Q: The target is a STAS domain-containing protein from Streptomyces, possibly just one domain of it: MPDSVSRPTCIVEQYTSEGSWVVVVRGDLDMDTVPALREAMERAASALPVLILDVSEVSFADSTALNLLLRIHQTTTLRIAAAPAQMLRMLEVTGTDQVLNLYPSTEQACAATTR

The starting design is a 94-residue minibinder: DDDDEVAVIRFIHRLWRFLFKLIDEAEDAGDEELEEEFEEYLRELLELVLNSGEYSAEKIRIIARKIKSHVLEALKEKNPELYDKYRDFVESIR

Predicted starting complex, target first:
């Protein structure tokens, strides 16, 4: 019974850098992994003014994931860092690249002085 | 655990993944009109999810199934080869 409440997670790592909270994710962002990610992002957003999501190892993101990102974007400064080509294309096709703050790297997202 | 809610979300996930695959297929075929049509269906599916708090699980399922129906109609009419390729897979999306 030790892991009976364990949930799937995409979260690999979390840390603070230069006043930002960085959440590093990998694999699929979907209905199975979003609940744990939502909780971590909401906690991070309540703790620091800038939340950085490092998506460099994301394999796929679905509509549940994009909904989460768009909701968090409405209430905090969210920066999406290092999106792979496949994810960038999905963001472009859906127009969410016009809403989300995209950065080529986590380092650049941490150093940014605007959105 | 609401089985209807979970089943609807899984249906939308599978349709989303399939639509994104179809967009790639249409692009590879050089069919810009079909590619744009599938992109519009993907945007409609995202919009459904963004507004899902306004609907019951049953209403969400009905709308998502209509989107699937439109995808199949477009495939069948505009690229019968892709329709034949994916017919069994699409029927498995439930």
């Amino acid at each position: 019974m030790p892991d009976s409440v364990s949930r799937p997670t995409c979260i690999v790592e979390q840390y603070t850098s230069e006043g930002s909270w960085v959440v590093v994710v990998r694999g699929d962002l979907d209905m199975d992994t979003v609940p744990a990610l939502r909780e971590a992002m909401e906690r991070a957003a309540s703790a620091l003014p800038v939340l950085i999501l490092d998506v460099s190892e994301v394999s796929f993101a679905d509509s549940t994931a994009l909904n989460l990102l768009l909701r968090i974007h409405q209430t905090t400064t969210l920066r999406i860092a290092a999106a792979p080509a496949q994810m960038l294309r999905m963001l472009e096709v859906t127009g969410t690249d016009q809403v989300l703050n995209l950065y080529p790297s986590t380092e650049q997202a941490c150093a940014a002085t605007t959105r | 655990d609401d089985d209807d809610e979970v089943a609807v979300i899984r249906f939308i996930h599978r349709l989303w993944r399939f639509l994104f695959k179809l967009i790639d297929e249409a692009e590879d075929a050089g069919d810009e009109e079909l590619e744009e049509e599938f992109e519009e269906y993907l945007r409609e599916l995202l919009e459904l999810v963004l507004n899902s708090g306004e609907y019951s699980a049953e209403k969400i399922r009905i709308i998502a199934r209509k989107i699937k129906s439109h995808v199949l109609e477009a495939l069948k009419e505009k690229n019968p080869e892709l329709y034949d390729k994916y017919r069994d897979f699409v029927e498995s999306i439930r």

Where do they meet?

A: The binder's first helix lies across target loop residues M31, D32, F60 and D62 and reaches R89. Its second helix covers a helical target surface that includes L66, L70, V93 and T94. The structures, and every verdict on binding, are computed rather than measured.

Q: Taking that design as the template, what happens with F to L at position 20, E to V at 27 and L to Y at 50?

A: Predicted affinity is far lower, with no reliable placement of the binder. In the template, F20 rests against target Q86, R89 and M90, E27 pairs with R89, and L50 touches target N67 and L70. Any of the swaps could be responsible.

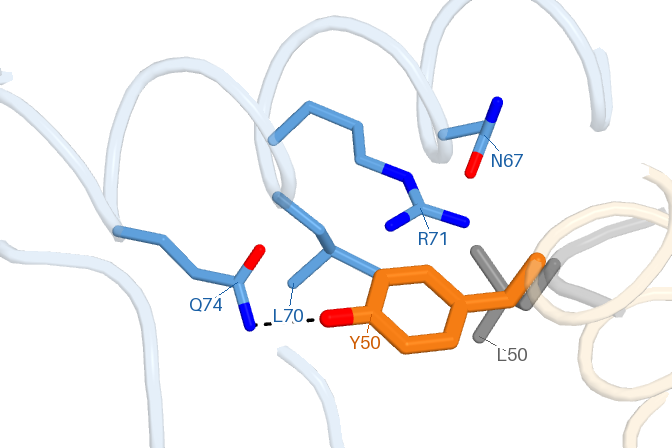
L to Y at position 50 near target N67, L70 and R71, with the old side chain gray, the new orange and target residues blue. Only one of the repeated predictions is pictured each time, with dashes for its possible hydrogen bonds; the description keeps to bonds found in a majority of the models.

Q: What about I to E at position 23, E to M at 39 and R to V at 43?

A: This design has much lower predicted affinity and an uncertain binding position. Binder I23 grazes target V93, E39 leans on it, and R43 hydrogen-bonds to its backbone. A valine side chain cannot make that bond, which may contribute.

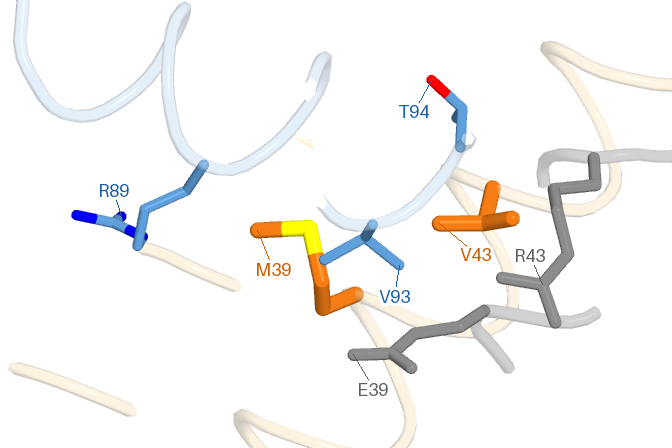
R to V at position 43 and E to M at 39, near target V93 and T94.

Q: And F to M at position 20, I to T at 23 and E to W at 27?

A: Again predicted affinity is far lower, and no dependable complex emerges. The swaps remove the ring beside target M90 and a negative charge beside target R89, both plausible costs.

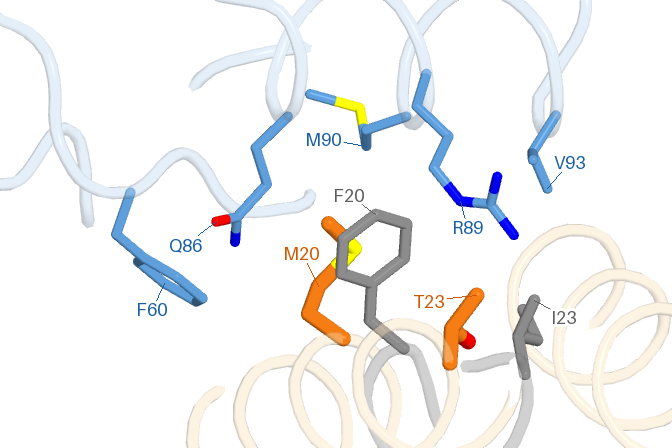
F to M at position 20 and I to T at 23, near target R89, M90 and V93.

Q: How does I to M at position 9 fare alongside E to N at 39?

A: Predicted affinity comes out much lower. The template's I9 and E39 touch target M31 and V93 respectively, but the new design's placement is too uncertain to reveal a cause.

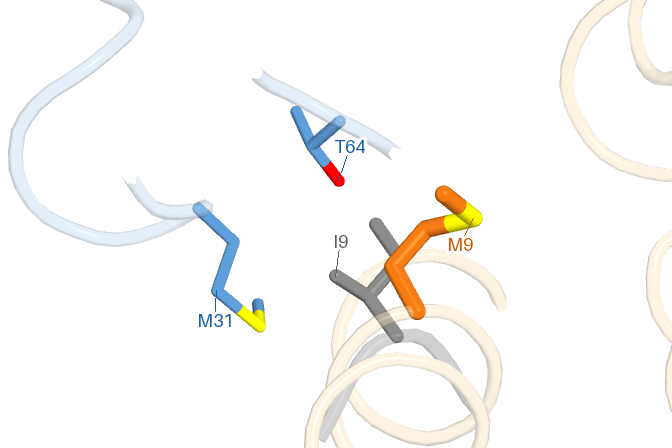
I to M at position 9, near target M31 and T64.

Q: What comes of K to H at position 21, L to F at 42 and L to M at 50?

A: Predicted affinity is higher, and this design becomes the template. Binder L42 touches only target T94, whereas the larger F42 also reaches M90 and V93. Binder M50 keeps target L70, leaves N67 and hydrogen-bonds through its own backbone to R71. Position 21 has no lasting contact either way. Fuller hydrophobic packing may explain the gain, although binder W16 loses target T94 and binder R17 loses its salt bridge to target D28.

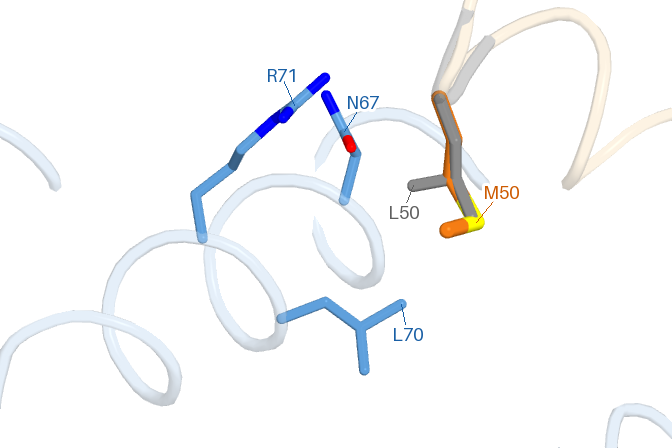
L to M at position 50, near target N67, L70 and R71.

Q: On that template, what about H to N at position 13, W to T at 16 and R to K at 17?

A: The result is far lower predicted affinity. Binder W16 spans target F60, D62, S63, L66 and M90 and bonds to the A61 backbone, while the small threonine only bonds to S63. That loss probably dominates, since binder N13 bonds to target T64 and binder K17 pairs with target D28.

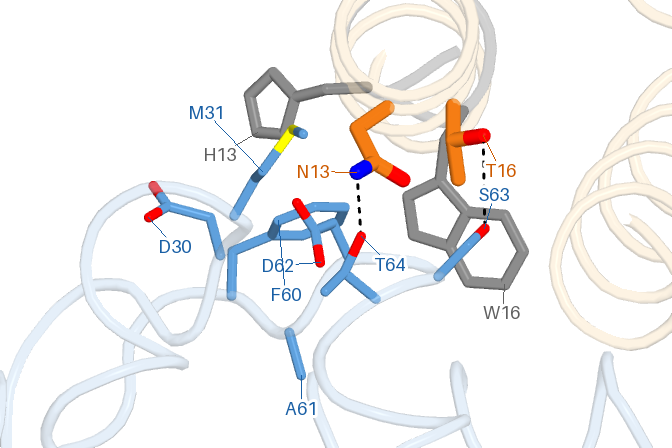
W to T at position 16 and H to N at 13, near target F60, D62, S63 and T64.

Q: And H to K at position 13 with F to P at 42?

A: Predicted affinity is much lower. The lysine trades a hydrogen bond to target D62 for a salt bridge to D30. The proline keeps target V93 but loses M90 and T94, and it may also distort the binder's second helix.

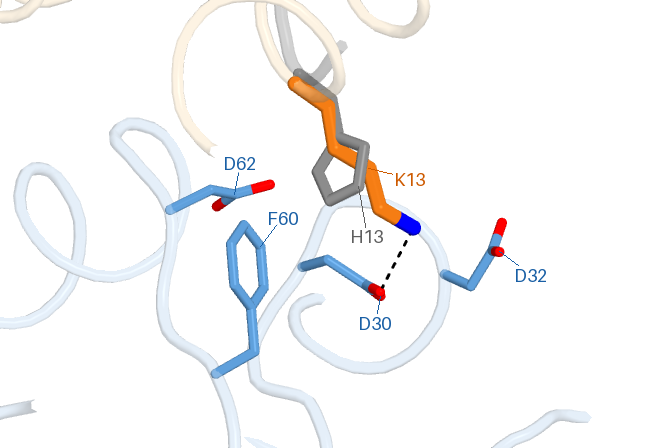
H to K at position 13, near target D30, F60 and D62.

Q: What do D to E at position 24 and R to Y at 43 do?

A: They leave predicted affinity about the same, so the template stays. Position 24 gives up its salt bridge to target R89 and merely brushes Q86. The tyrosine loses the bond to target V93's backbone but still lies against T94. Neither polar contact seems essential here.

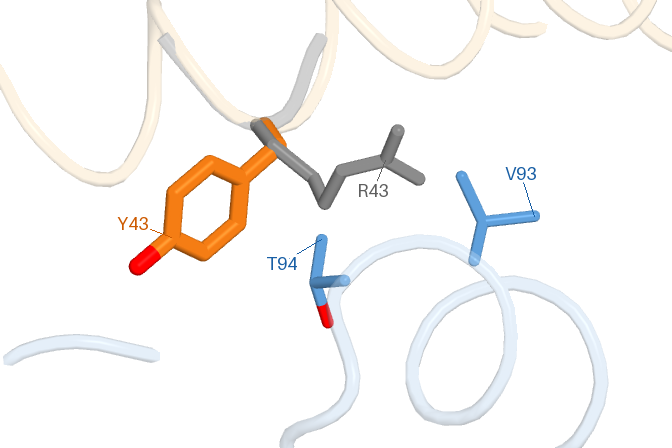
R to Y at position 43, near target V93 and T94.

Q: How about I to V at position 12 and R to A at 17?

A: Predicted affinity is far lower, which the contacts do not explain. Before and after, position 12 skims target S63 and position 17 touches target F60.

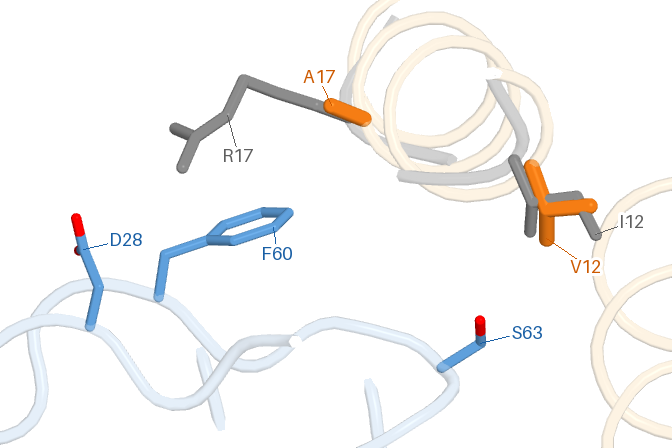
R to A at position 17 and I to V at 12, near target D28, F60 and S63.

Q: What if I to E at position 23 comes with R to A at 43?

A: That pair gives much lower predicted affinity, without a trustworthy bound structure. Alanine may be too short to replace arginine against target V93 and T94. The glutamate also puts a charge near the target's nonpolar V93, so the cause remains open.

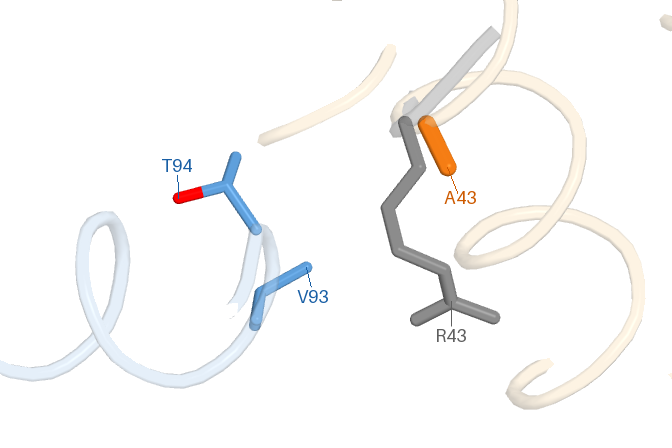
R to A at position 43, overlaid on the template's pose near target V93 and T94.

Q: And R to E at position 17 with D to F at 24?

A: Predicted affinity is far lower, and the binder's placement is unresolved. One swap removes a salt bridge to target R89. The other reverses the charge beside target F60, where nearby D28 might repel it.

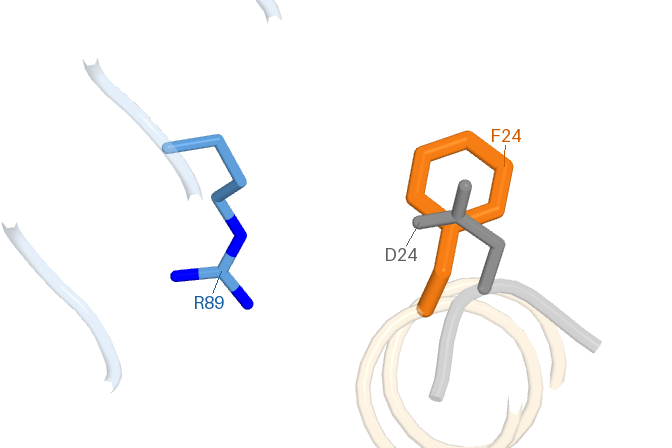
D to F at position 24, near target R89.

Q: What follows from I to V at position 9, R to A at 17 and L to F at 46?

A: Lower predicted affinity. The valine and alanine still touch target M31 and F60. Binder F46 adds target N67, L70 and T96 to leucine's contacts, but binder M50 loses L70 and binder R43 loses target T94. The ring may crowd its neighbours, though the alanine is also a suspect.

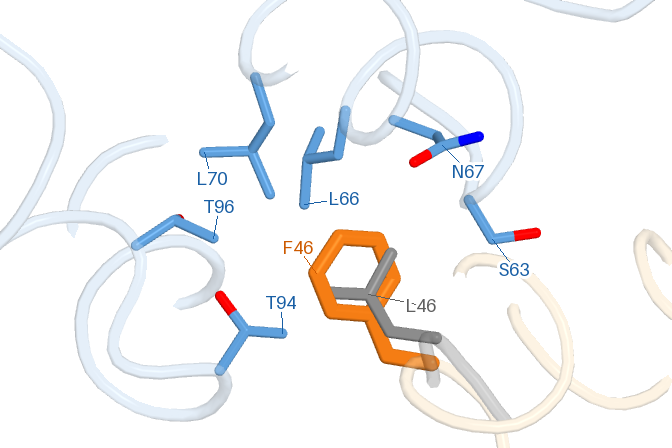
L to F at position 46, near target L66, N67, L70 and T94.

Q: How do H to N at position 13 and M to I at 50 fare?

A: Predicted affinity is higher, and both swaps enter the template. Where the histidine hydrogen-bonds only to target D62, the asparagine bonds to D62, S63 and T64, including the S63 backbone. Its compact amide can donate and accept hydrogen bonds, which seems to suit this polar start of a helix. Binder I50 keeps target L70 but loses the bond to R71. The new network is a likely source of the gain, though neither swap is tested alone.

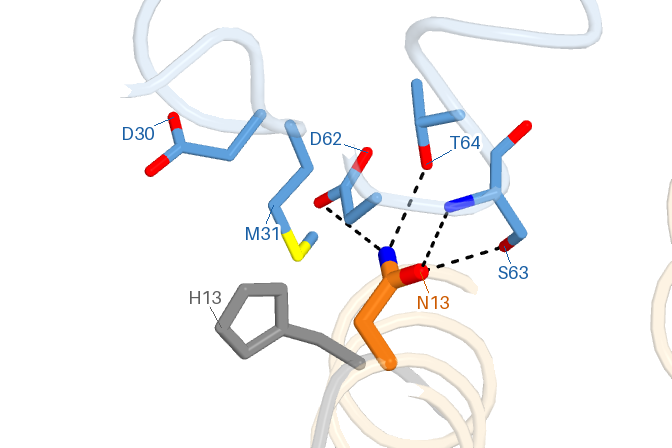
H to N at position 13, near target D62, S63 and T64.

Q: From there, what about I to L at position 23, D to G at 24 and E to L at 39?

A: This design's predicted affinity is lower. Both leucines touch target V93, but the glycine loses the salt bridge to target R89 and may loosen the binder's helix. Binder W16 and F20 pick up contacts, apparently without compensating.

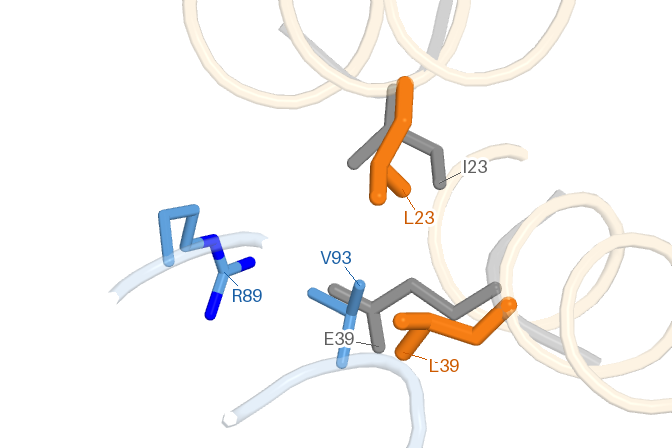
E to L at position 39 and I to L at 23, near target R89 and V93.

Q: And E to Y at position 35 with L to N at 46?

A: Predicted affinity ends up far lower. The tyrosine only grazes target R89, where glutamate forms a salt bridge. The asparagine keeps target T94 but loses L66, suggesting that a polar group fits this patch poorly. Elsewhere, binder R10, F42 and R43 also lose contacts.

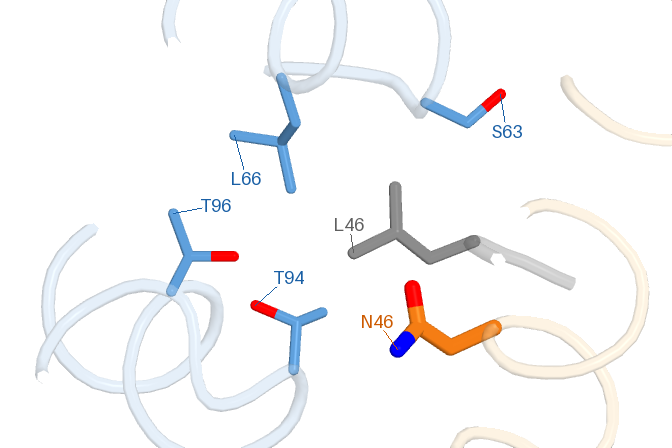
L to N at position 46, near target L66 and T94.

Q: What happens with E to W at position 27, L to V at 46 and V to I at 49?

A: Much lower affinity is predicted, with no clear binding arrangement. Tryptophan cannot keep the salt bridge to target R89. The shorter valine may miss target L66, and isoleucine adds bulk beside target S63 and N67.

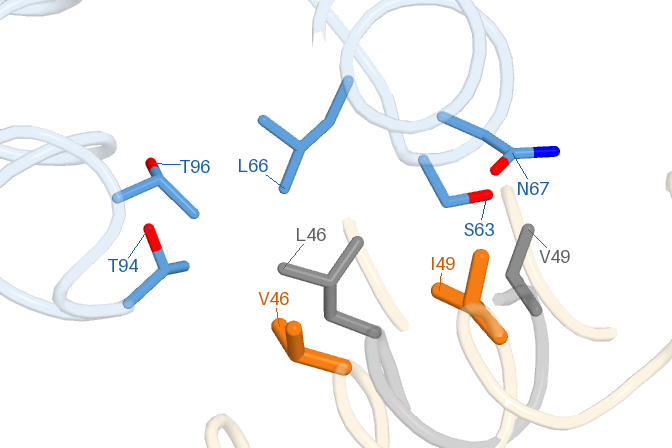
L to V at position 46 and V to I at 49, near target S63, L66 and N67.

Q: How about R to Q at position 17 and L to D at 46?

A: Predicted affinity is far lower, and the complex is uncertain. In this template R17 again pairs with target D28, a salt bridge that neutral glutamine cannot form. The aspartate would probably bury a charge against target L66 and T94.

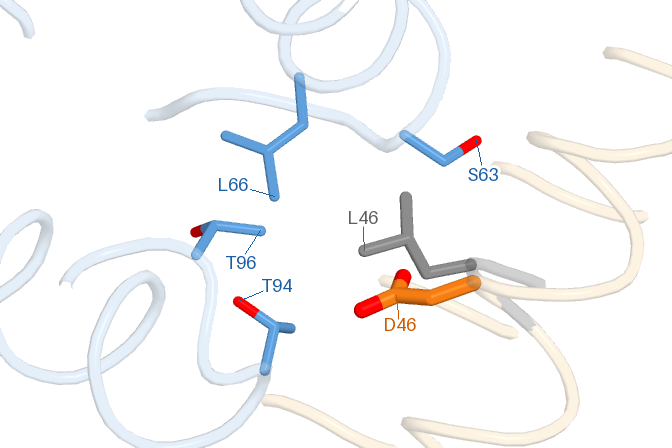
L to D at position 46, overlaid on the template's pose near target L66 and T94.

Q: And F to W at position 20 with D to E at 24?

A: Predicted affinity is essentially unchanged, and the template is kept. The tryptophan retains target R89 and M90, leaves Q86 and gains F60 and V93, while binder F42 loses V93. The glutamate exchanges target R89 for a hydrogen bond to Q86. Gains and losses may simply cancel.

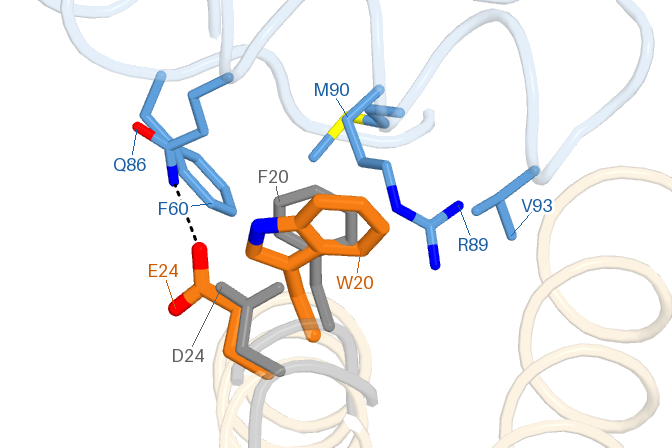
F to W at position 20 and D to E at 24, near target F60, Q86, R89 and M90.

Q: Which design is best overall?

A: The one carrying H to N at position 13, K to H at 21, L to F at 42 and L to I at 50, by way of methionine. Its modelled interface is confident, and its predicted affinity is far higher than the starting design's.

Its sequence is: DDDDEVAVIRFINRLWRFLFHLIDEAEDAGDEELEEEFEEYFRELLELVINSGEYSAEKIRIIARKIKSHVLEALKEKNPELYDKYRDFVESIR

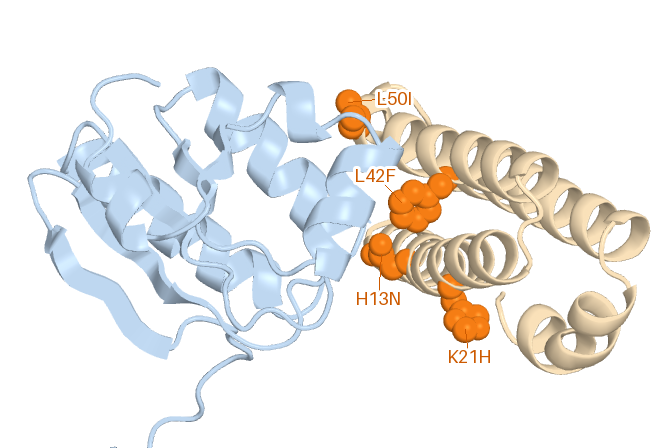
The final complex, target pale blue and binder pale orange, with side chains that differ from the start as orange spheres.

Q: So what does this target want from a binder?

A: The swaps come in groups, so individual roles are inferred. The predictions favor asparagine at binder position 13 for bonding to target D62, S63 and T64, next to a hydrophobic core: tryptophan at 16, an aromatic ring at 20, phenylalanine at 42 and leucine at 46. Around these, they favor arginine at 17 near target D28 and F60, acids at 27 and 35 facing target R89, a large side chain at 43 against target T94, and an aliphatic one at 50 against target L70.

They disfavor designs that shrink binder positions 16, 17 or 43, put a polar residue at 23 or 46, or place proline or glycine within the interface helices.